Computational notebook: a minibinder against TnsA

Target, the heteromeric transposase endonuclease subunit TnsA from Methylobacteriaceae, possibly one domain of it: MGHRSVRGMVQVKGASIAHESTLERDLLTILDFMPSAQRVRGQPITIPFRDPVTHKPRRYTPDVAVDFVGPNAAQPSTAAATPMIYEVKYRADLIAQWPRLKPAFLAARAHAREQGATFKILTEREIRTPLLANVTFLRPYLRRAEHDGFEETLIATLMAYEEATPEIVLLASFCDEHSRLQALPHLWRLLAQGRIEADLTLELTMNTPIWVAEDEATTWSDPHSYALRPLVRSAAERRRIASPMRSISTAS
Starting binder, a 65-residue minibinder: MSKKIKKVLDNSDDNEDEIQELYEELKESLESGDDDDDDDLEDILLILFFVFGPSDDDFDDFFDD

A model of the two together, with the target as the first chain:
């Protein structure tokens, strides 16, 4: 796949955002899907700096800005907002263009820090993942507008099971195959809406574990999961993150 | 230079422990390296920081005040 520039427009959270590449479009697709991704903006700022070799003024515009809020939809908190500024780049291009990009990225980091934001680079390895495939599959189901009781039945069944799979919920909810086939788009719609949840970082199948969404999302609805969080951490930070999970497991 | 950076990025498998170990190894090398290797190591650390990144507090420890 070449480095072809594919310019276009995409709707993200009710705003029309221009993109310059399919990789950028793919990131915007993920962000549009994430409930915690607020105020998504394309080309959010233009940052002036001086070229360290030529001493001439240069300007740099990052690709995307987003404010992440906590996954607790019942109690949205501006104190939990995490403003991010992203550059989208293929790893090969990052390597090939690094001498020219380096001073622009340093200027972007400094500017982001002044605004209380964080500057990061996202590559195809962070963007083109099973999550993107699942989001791409689920998004069309958001546009179906049917009110026929299937959703209420699926939710009630899943609540009774606490955790199940799509296959189990459909079999438990409807005794005939025709009704199960009619209900399946509603199940995907509930998942796309975040009213039910699954680990969308893994391939979505009829055997994927699903559950009704709670106050605090644990996996796919939290954009700070694998793709957007810092990977490199101090030993103390790694221990702190691991301790809440171990505390939960030992509370029996 | 670009070949060294490519080797680092191609050999990091997105495994958190492996990337963490590489980051710490390069950090130690930068603190003790000679002048020629320091430029390449700084570039590798910056790329690791921007792509896989620790907090901005860690950046100040390495690259500026």
């Amino acid at each position: 796949m070449g480095h072809r520039s594919v310019r276009g427009m995409v709707q993200v959270k009710g705003a029309s955002i221009a993109h310059e590449s399919t990789l950028e479009r793919d990131l915007l697709t993920i962000l549009d899907f994430m409930p915690s991704a607020q105020r998504v903006r394309g080309q959010p700022i233009t940052i002036p700096f001086r070229d360290p070799v030529t001493h001439k003024p240069r300007r740099y515009t990052p690709d995307v800005a987003v404010d992440f809020v906590g996954p607790n939809a019942a109690q949205p908190s501006t104190a939990a907002a995490t403003p991010m500024i992203y550059e989208v780049k293929y790893r090969a291009d990052l390597i090939a263009q690094w001498p020219r990009l380096k001073p622009a990225f340093l200027a972007a980091r400094a500017h982001a820090r002044e605004q209380g934001a964080t500057f990061k680079i996202l590559t195809e390895r962070e963007i083109r993942t099973p999550l993107l495939a699942n989001v791409t599959f689920l998004r069309p189901y958001l546009r179906r507008a049917e009110h026929d009781g299937f959703e209420e039945t699926l939710i009630a069944t899943l609540m009774a099971y606490e955790e199940a799979t799509p296959e189990i919920v459909l079999l438990a909810s409807f005794c005939d195959e025709h009704s199960r086939l009619q209900a399946l788009p509603h199940l995907w719609r509930l998942l796309a809406q975040g009213r039910i949840e699954a680990d969308l970082t893994l391939e979505l199948t009829m055997n994927t574990p699903i559950w009704v969404a709670e106050d605090e999302a644990t996996t796919w609805s939290d954009p700070h999961s694998y793709a957007l969080r810092p990977l490199v951490r101090s030993a103390a930070e790694r221990r702190r993150i691991a301790s809440p999970m171990r505390s939960i497991s030992t509370a029996s | 230079m670009s070949k060294k950076i490519k080797k680092v990025l191609d050999n990091s498998d997105d495994n958190e422990d492996e990337i963490q170990e590489l980051y710490e190894e390069l950090k130690e090398s930068l603190e003790s390296g000679d002048d020629d290797d320091d430029d390449d190591l700084e570039d590798i650390l910056l790329i690791l920081f921007f792509v896989f990144g620790p907090s901005d507090d860690d950046f100040d420890d390495f690259f500026d005040d």

No laboratory affinity measurement stands behind this notebook; the structures and the binding outcomes alike are computed. The site on the target combined a helical surface (I95, W98, K102, F105, L106, R109, R113), a neighboring strand (F119, I121) and a loop (L231, V232, R233). It was therefore greasy and aromatic in the middle, with basic residues around it. In the starting binder, F50 on helix 3 sat against W98, F105, L106, R109, F119 and I121, and its backbone hydrogen-bonded with that of I121. Nearby, D43 met W98 and K102, while D56 and D60 on helix 4 faced the target's arginines. Helix 2 reached the loop through Q20 and Y23. This binder was the first working design.

The first design carried Y23A, F49R, F50A and D60F. In the working design, Y23 packed against V232, F49 made slight contact with R109, F50 held the central contacts, and D60 formed salt bridges with R109 and R113. What these replacements produced, where the target is concerned, was much weaker predicted binding. The model gave no trustworthy placement, so new contacts cannot be read. A likely factor is charge: D60F removed an acid facing two arginines, while F49R added a base near one. The working design stayed as it was.

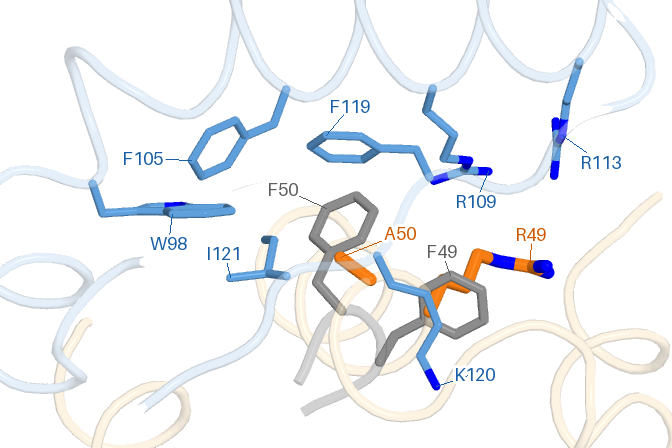
F50A and F49R in close-up, with old side chains gray, new ones orange and target residues W98, F105, R109, R113, F119, K120 and I121 blue. These views use one predicted model apiece and draw its polar contacts as dashes; the text goes by what most predictions agree on, which may be fewer bonds.

The next design combined D17E, Q20L and F50L. D17, on helix 2, had no steady contact; the side chain of Q20 hydrogen-bonded to the backbone of R233 and packed on V232; F50 was the central aromatic. Entry for this variant: a predicted impaired binder, so it was set aside. The binder shifted on the target. L50 kept the backbone pairing with I121 but packed only on that residue, L20 found no steady partner, and Y23 lost V232. L46 gained L106. Leucine's smaller, non-aromatic side chain probably filled the space among the target's aromatics less well.

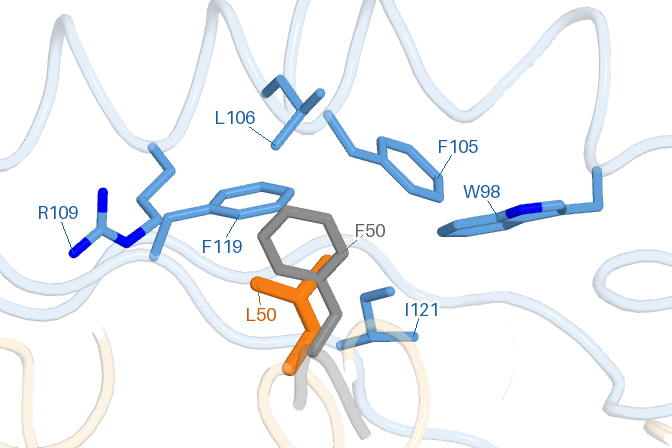
F50L in close-up, with target residues W98, F105, L106, R109, F119 and I121.

D14E, I47K, F50L and D56Y came together next. D14 lay in a loop without steady contact, I47 packed on W98 from helix 3, F50 was the central aromatic, and D56 formed a salt bridge with R109. Against the target, this set made for a far worse binder by prediction, and the working design was retained. Its placement was too uncertain to assign contacts. One plausible reason is that I47K put a charged side chain where a nonpolar one had met tryptophan.

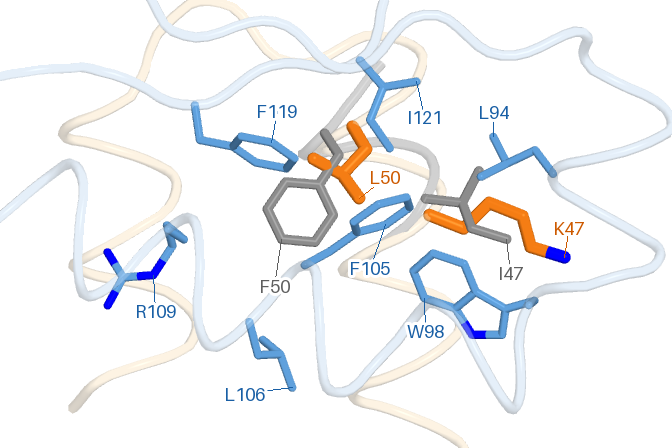
F50L and I47K, the variant laid onto the earlier design's pose, with target residues L94, W98, F105, L106, R109, F119 and I121.

Another design held Q20E, F50L, F52H and D60S. Q20 and F50 had the roles already described; F52, on helix 3, packed on L231 and shared backbone hydrogen bonds with L231 and V232; D60 bridged R109 and R113. What the set produced, where the target is concerned, was weaker predicted binding, and it was not carried forward. L50 still packed on F105, F119 and I121, but H52 and S60 made only marginal contacts. E16, Y23 and P54 lost their loop contacts. New ones, including a D64 salt bridge with R113, apparently did not compensate. Serine has no charge with which to replace D60's salt bridges, a likely part of the loss.

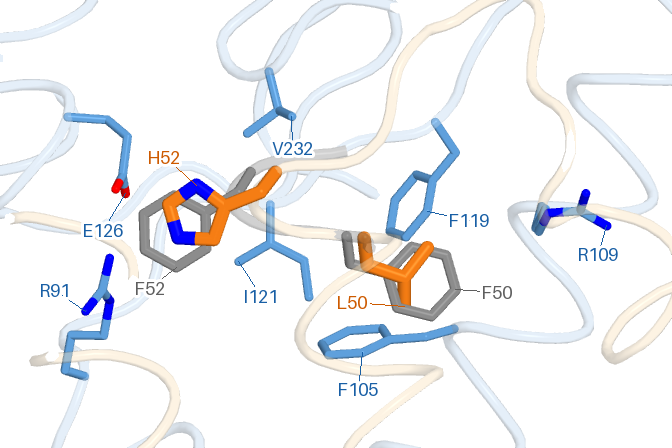
F50L and F52H in close-up, with target residues R91, F105, R109, F119, I121, E126 and V232.

Q20L, F50E, G53E and D61E followed. Q20 reached V232 and R233, F50 was the central aromatic, G53 lightly brushed K120 and the 230–232 loop, and D61 had no steady contact. Entry for this variant: a severely impaired binder, as modelled. The working design stood. No dependable placement emerged. Glutamate at position 50 would put a charge among mostly nonpolar side chains, which probably suited them poorly.

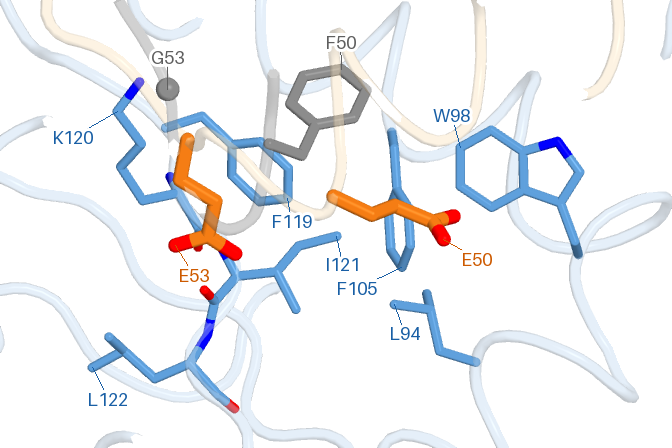
F50E and G53E, the variant laid onto the earlier design's pose, with target residues L94, W98, F105, F119, K120, I121 and L122.

The next replacements were D17L, D43Q and F50K. D17 had no steady contact, D43 on helix 3 hydrogen-bonded to W98 and formed a salt bridge with K102, and F50 was the central aromatic. Against the target, they made for a much worse binder in the computed ranking, and were dropped. Again the pose could not be trusted. Charge offers a reason: glutamine cannot bridge K102, and lysine at position 50 would bring a positive charge toward a region containing R109.

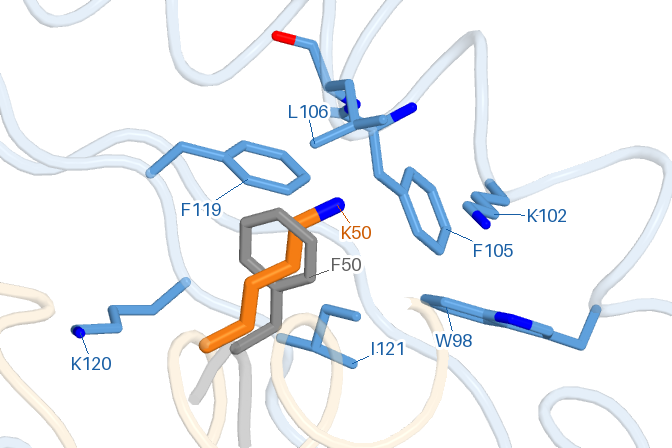
F50K, the variant laid onto the earlier design's pose, with target residues W98, K102, F105, L106, F119, K120 and I121.

F50V was then combined with D56E and D60E. F50 was the central aromatic; D56 bridged R109, and D60 bridged R109 and R113. What this design produced, where the target is concerned, was weaker binding, again a prediction, and the working design remained. E56 kept its salt bridge, E60 kept only the one to R113, and V50 packed on just F119 and I121. Q20 and P54 lost V232, and F59 lost R109, although L46 gained L106 and F63 gained R109. Valine's small side chain probably covered too little of the aromatic surface.

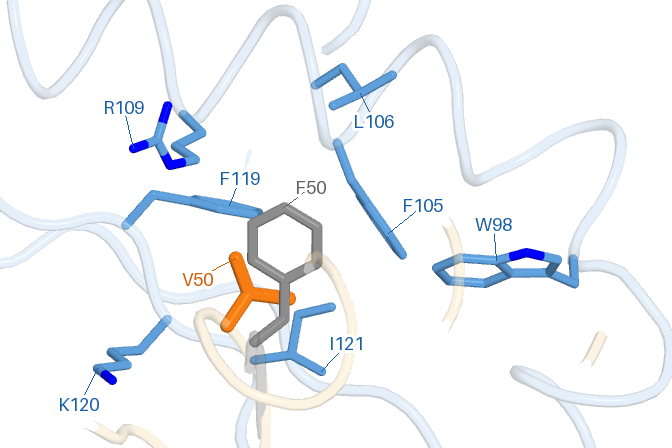
F50V in close-up, with target residues W98, F105, L106, R109, F119, K120 and I121.

The following design had L22F and S29A on helix 2 and D58L on helix 4. None of the three old residues touched the target steadily. Entry for this variant: an improved binder, by prediction, and all three replacements were carried forward. The binder shifted. F22 now packed on R91, A29 lightly touched I95, and L58 remained without steady contact. L26 gained I95 and I47 gained L94, while L9, E16 and Q20 lost contacts. The larger aromatic at position 22 may have helped anchor helix 2, but the three changes were not separated.

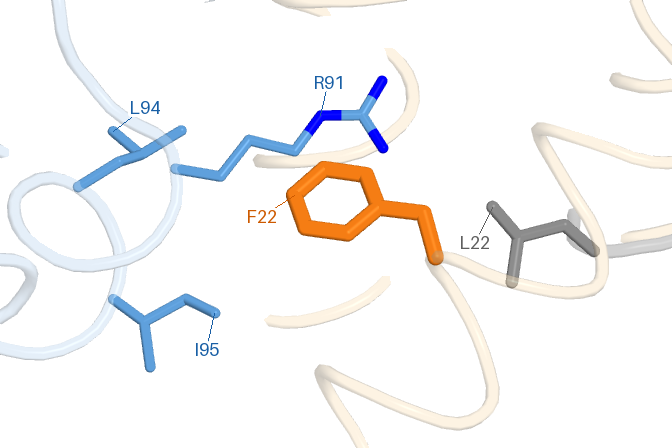
L22F, the old binder laid onto the new pose, with target residues R91, L94 and I95.

On this new working design came L26K, D43P, D56Y and F59Y. L26 packed on I95; D43 held W98 and K102; D56 now bridged both R109 and R113; F59 packed on R109. Against the target, the set made for a far worse predicted binder and was rejected. No reliable pose was obtained. D43P and D56Y both removed acids that had faced basic residues, a probable contribution.

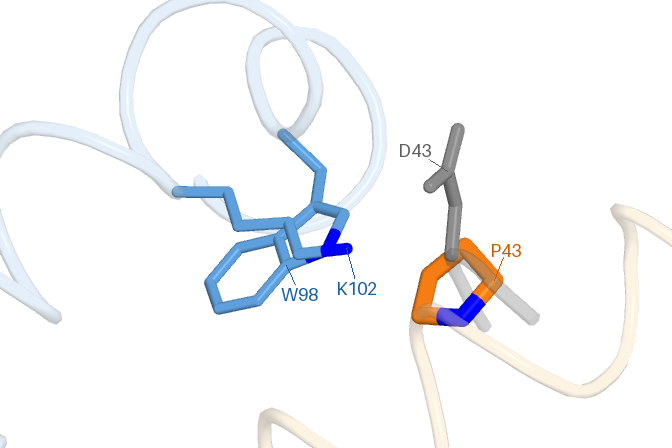
D43P in close-up, with target residues W98 and K102.

D10F, N11R and L46Q were tried together. D10 and N11, on helix 1, made no steady contact, whereas L46 on helix 3 packed on W98 and K102. What they produced, where the target is concerned, was weaker binding as computed, so the working design was kept. The pose moved, F10 and R11 found no steady partners, Q46 made only faint contacts, and D43 lost its hydrogen bond to W98. Polar glutamine was probably a poorer match than leucine for the tryptophan.

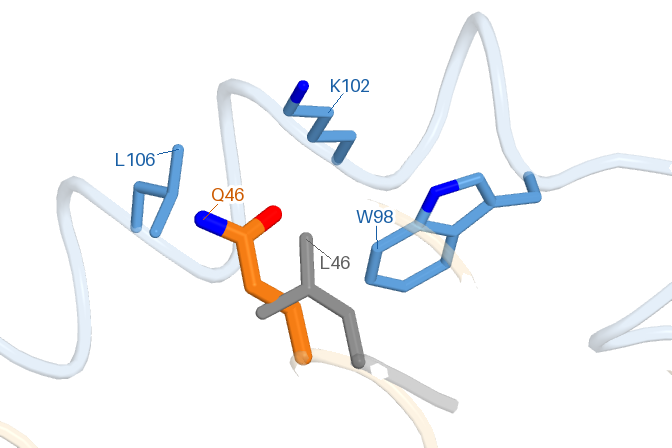
L46Q in close-up, with target residues W98, K102 and L106.

The next design combined E16K, I19A, G53V and P54S. In the shifted pose, E16 and I19 on helix 2 had no steady contact, the backbone of G53 hydrogen-bonded to K120, and P54 only grazed L231. Entry for this variant: an improved binder, according to the prediction, and all four replacements were carried forward. K16 and A19 still touched nothing steadily, V53 kept only slight contact with K120, and S54 lightly met T118, K120 and H224. These contacts do not explain the gain.

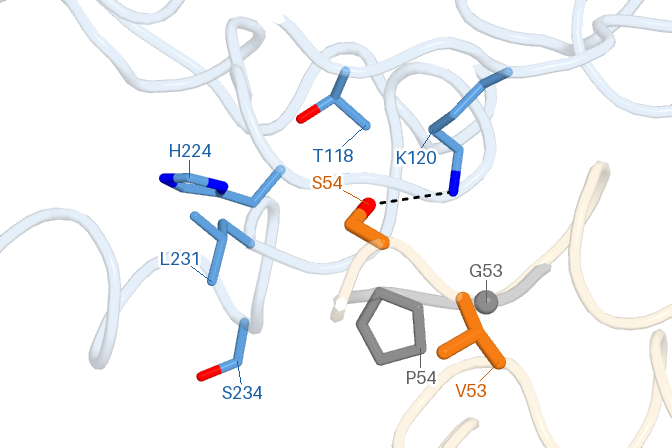
G53V and P54S in close-up, with target residues T118, K120, H224, L231 and S234.

D13G, E18D and E42D were next. D13 had no steady contact, E18 sat near the like-charged E126, and E42 formed a salt bridge with K102. Against the target, they made for an essentially unchanged binder, as predicted, and were not adopted. D18 gained salt bridges with R91 and R125 while staying near E126; D42 lost K102. S54 gained a side-chain hydrogen bond to the backbone of H224. Gains and losses in charge pairing may have roughly offset each other.

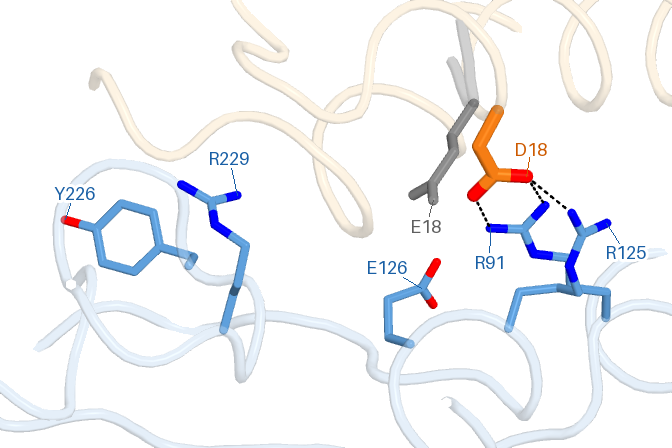
E18D in close-up, with target residues R91, R125, E126, Y226 and R229.

The next set was E25R, V51I and D60A. E25, on helix 2, bridged R91 and packed on I95; V51 packed on I121, with its backbone hydrogen-bonded to K120; D60 bridged R109 and R113. What the set produced, where the target is concerned, was weaker predicted binding, and it was left out. I51 kept those contacts and added T123, but R25 came close to the like-charged R125 and A60 lost both salt bridges. F63 gained contacts as F50 and F59 lost some. Unfavorable charge changes at 25 and 60 probably outweighed the added packing.

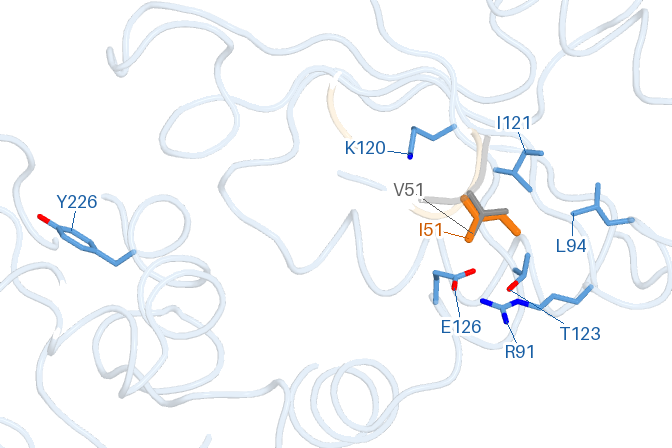
V51I in close-up, with target residues R91, L94, K120, I121, T123, E126 and Y226.

D14I, E21W, F22I and V53F followed. D14 lightly touched R233, E21 on helix 2 bridged R125, F22 packed on R91, L94 and I95, and V53 brushed K120. Entry for this variant: a severely impaired binder by prediction; the working design stayed. The pose shifted, and none of the four new residues kept a steady contact. E25 and L26 also lost I95, despite new contacts from F49 and S54. Tryptophan could not replace the charge pairing of E21, a likely part of the loss.

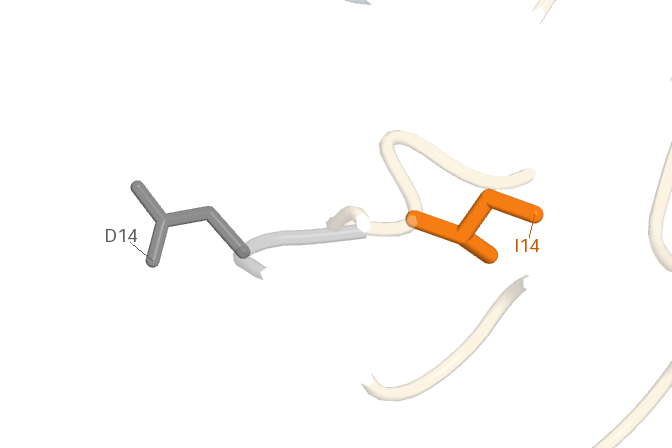
D14I, the old binder laid onto the new pose, with no target residue close enough to be drawn.

Another design held K27R, L30F and D57E. K27 and D57 had no steady contact, while L30 on helix 2 lightly touched I95. Against the target, these replacements made for an unchanged binder, in the model's estimate, and were not adopted. F30 packed on I95 and W98, and D65 gained a salt bridge with R109. Why these additions brought no predicted gain is not clear from the contacts.

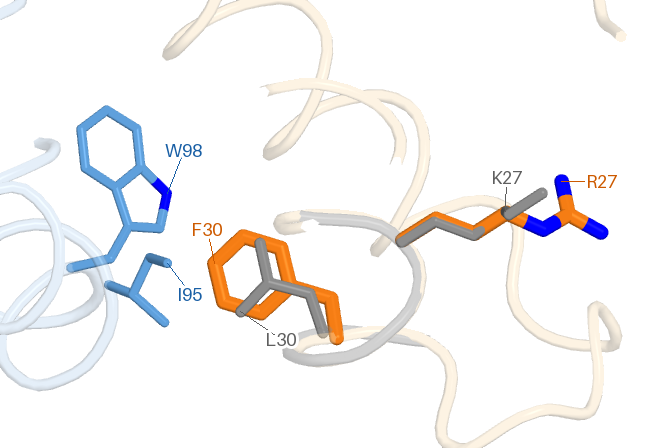
L30F and K27R in close-up, with target residues I95 and W98.

F22M, I47V, D56A and D60E were then combined. F22 packed on R91, L94 and I95; I47 packed on L94 and W98; D56 and D60 each bridged R109 and R113. What they produced, where the target is concerned, was much weaker predicted binding, so they were discarded. The pose shifted: M22 kept only R91, A56 kept nothing steady, and E60 bridged only R113. V47 retained both partners, but E25 and A29 lost I95. Loss of the acid at position 56 is a plausible contributor.

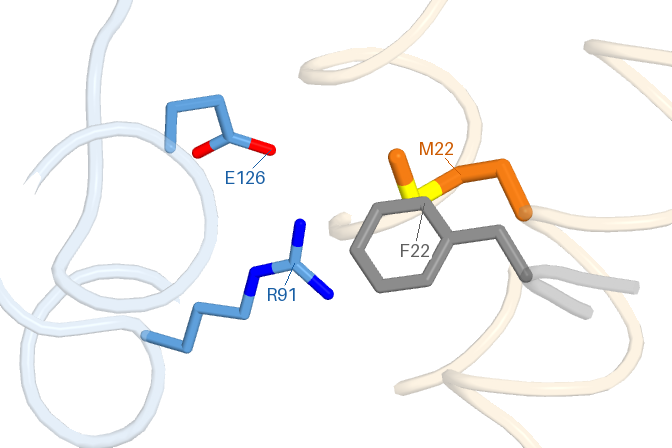
F22M, the old binder laid onto the new pose, with target residues R91 and E126.

The best design overall was the one that added E16K, I19A, G53V and P54S to L22F, S29A and D58L. It was predicted to bind far better than the starting binder.

Final binder: MSKKIKKVLDNSDDNKDEAQEFYEELKEALESGDDDDDDDLEDILLILFFVFVSSDDLFDDFFDD

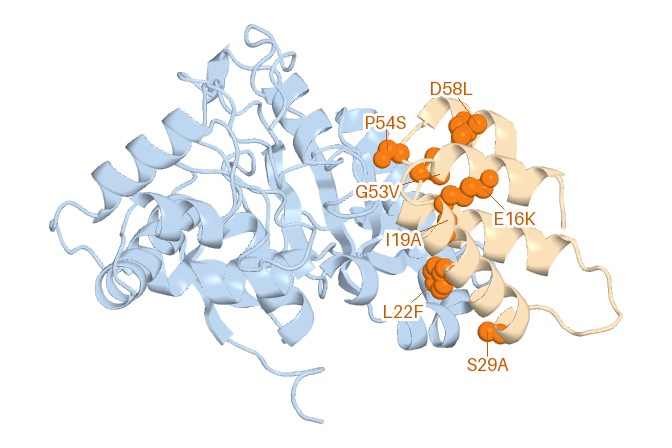
The whole final complex, with target pale blue, binder pale orange and side chains that differ from the start as orange spheres.

For this target, the predictions favor a nonpolar, partly aromatic center framed by acids. Phenylalanine at position 50 met W98, F105, L106, F119 and I121; every design that replaced it ranked lower, though always alongside other changes. Nonpolar residues at 46 and 47 suited W98, and phenylalanine at 22, with L26 and A29, covered the R91–I95 stretch. Acids belonged at 43 for K102, at 21 and 25 for R125 and R91, and at 56 and 60 for R109 and R113. Aspartate at 60 reached both arginines, whereas glutamate there kept only R113. Position 51 tolerated no firm verdict, since isoleucine kept its contacts in a mixed set. The things to avoid were small, polar or charged substitutes at 50, lost acids opposite the basic residues, and new positive charges near them. Because replacements arrived in groups, these remain patterns in predictions, not proven effects of single residues.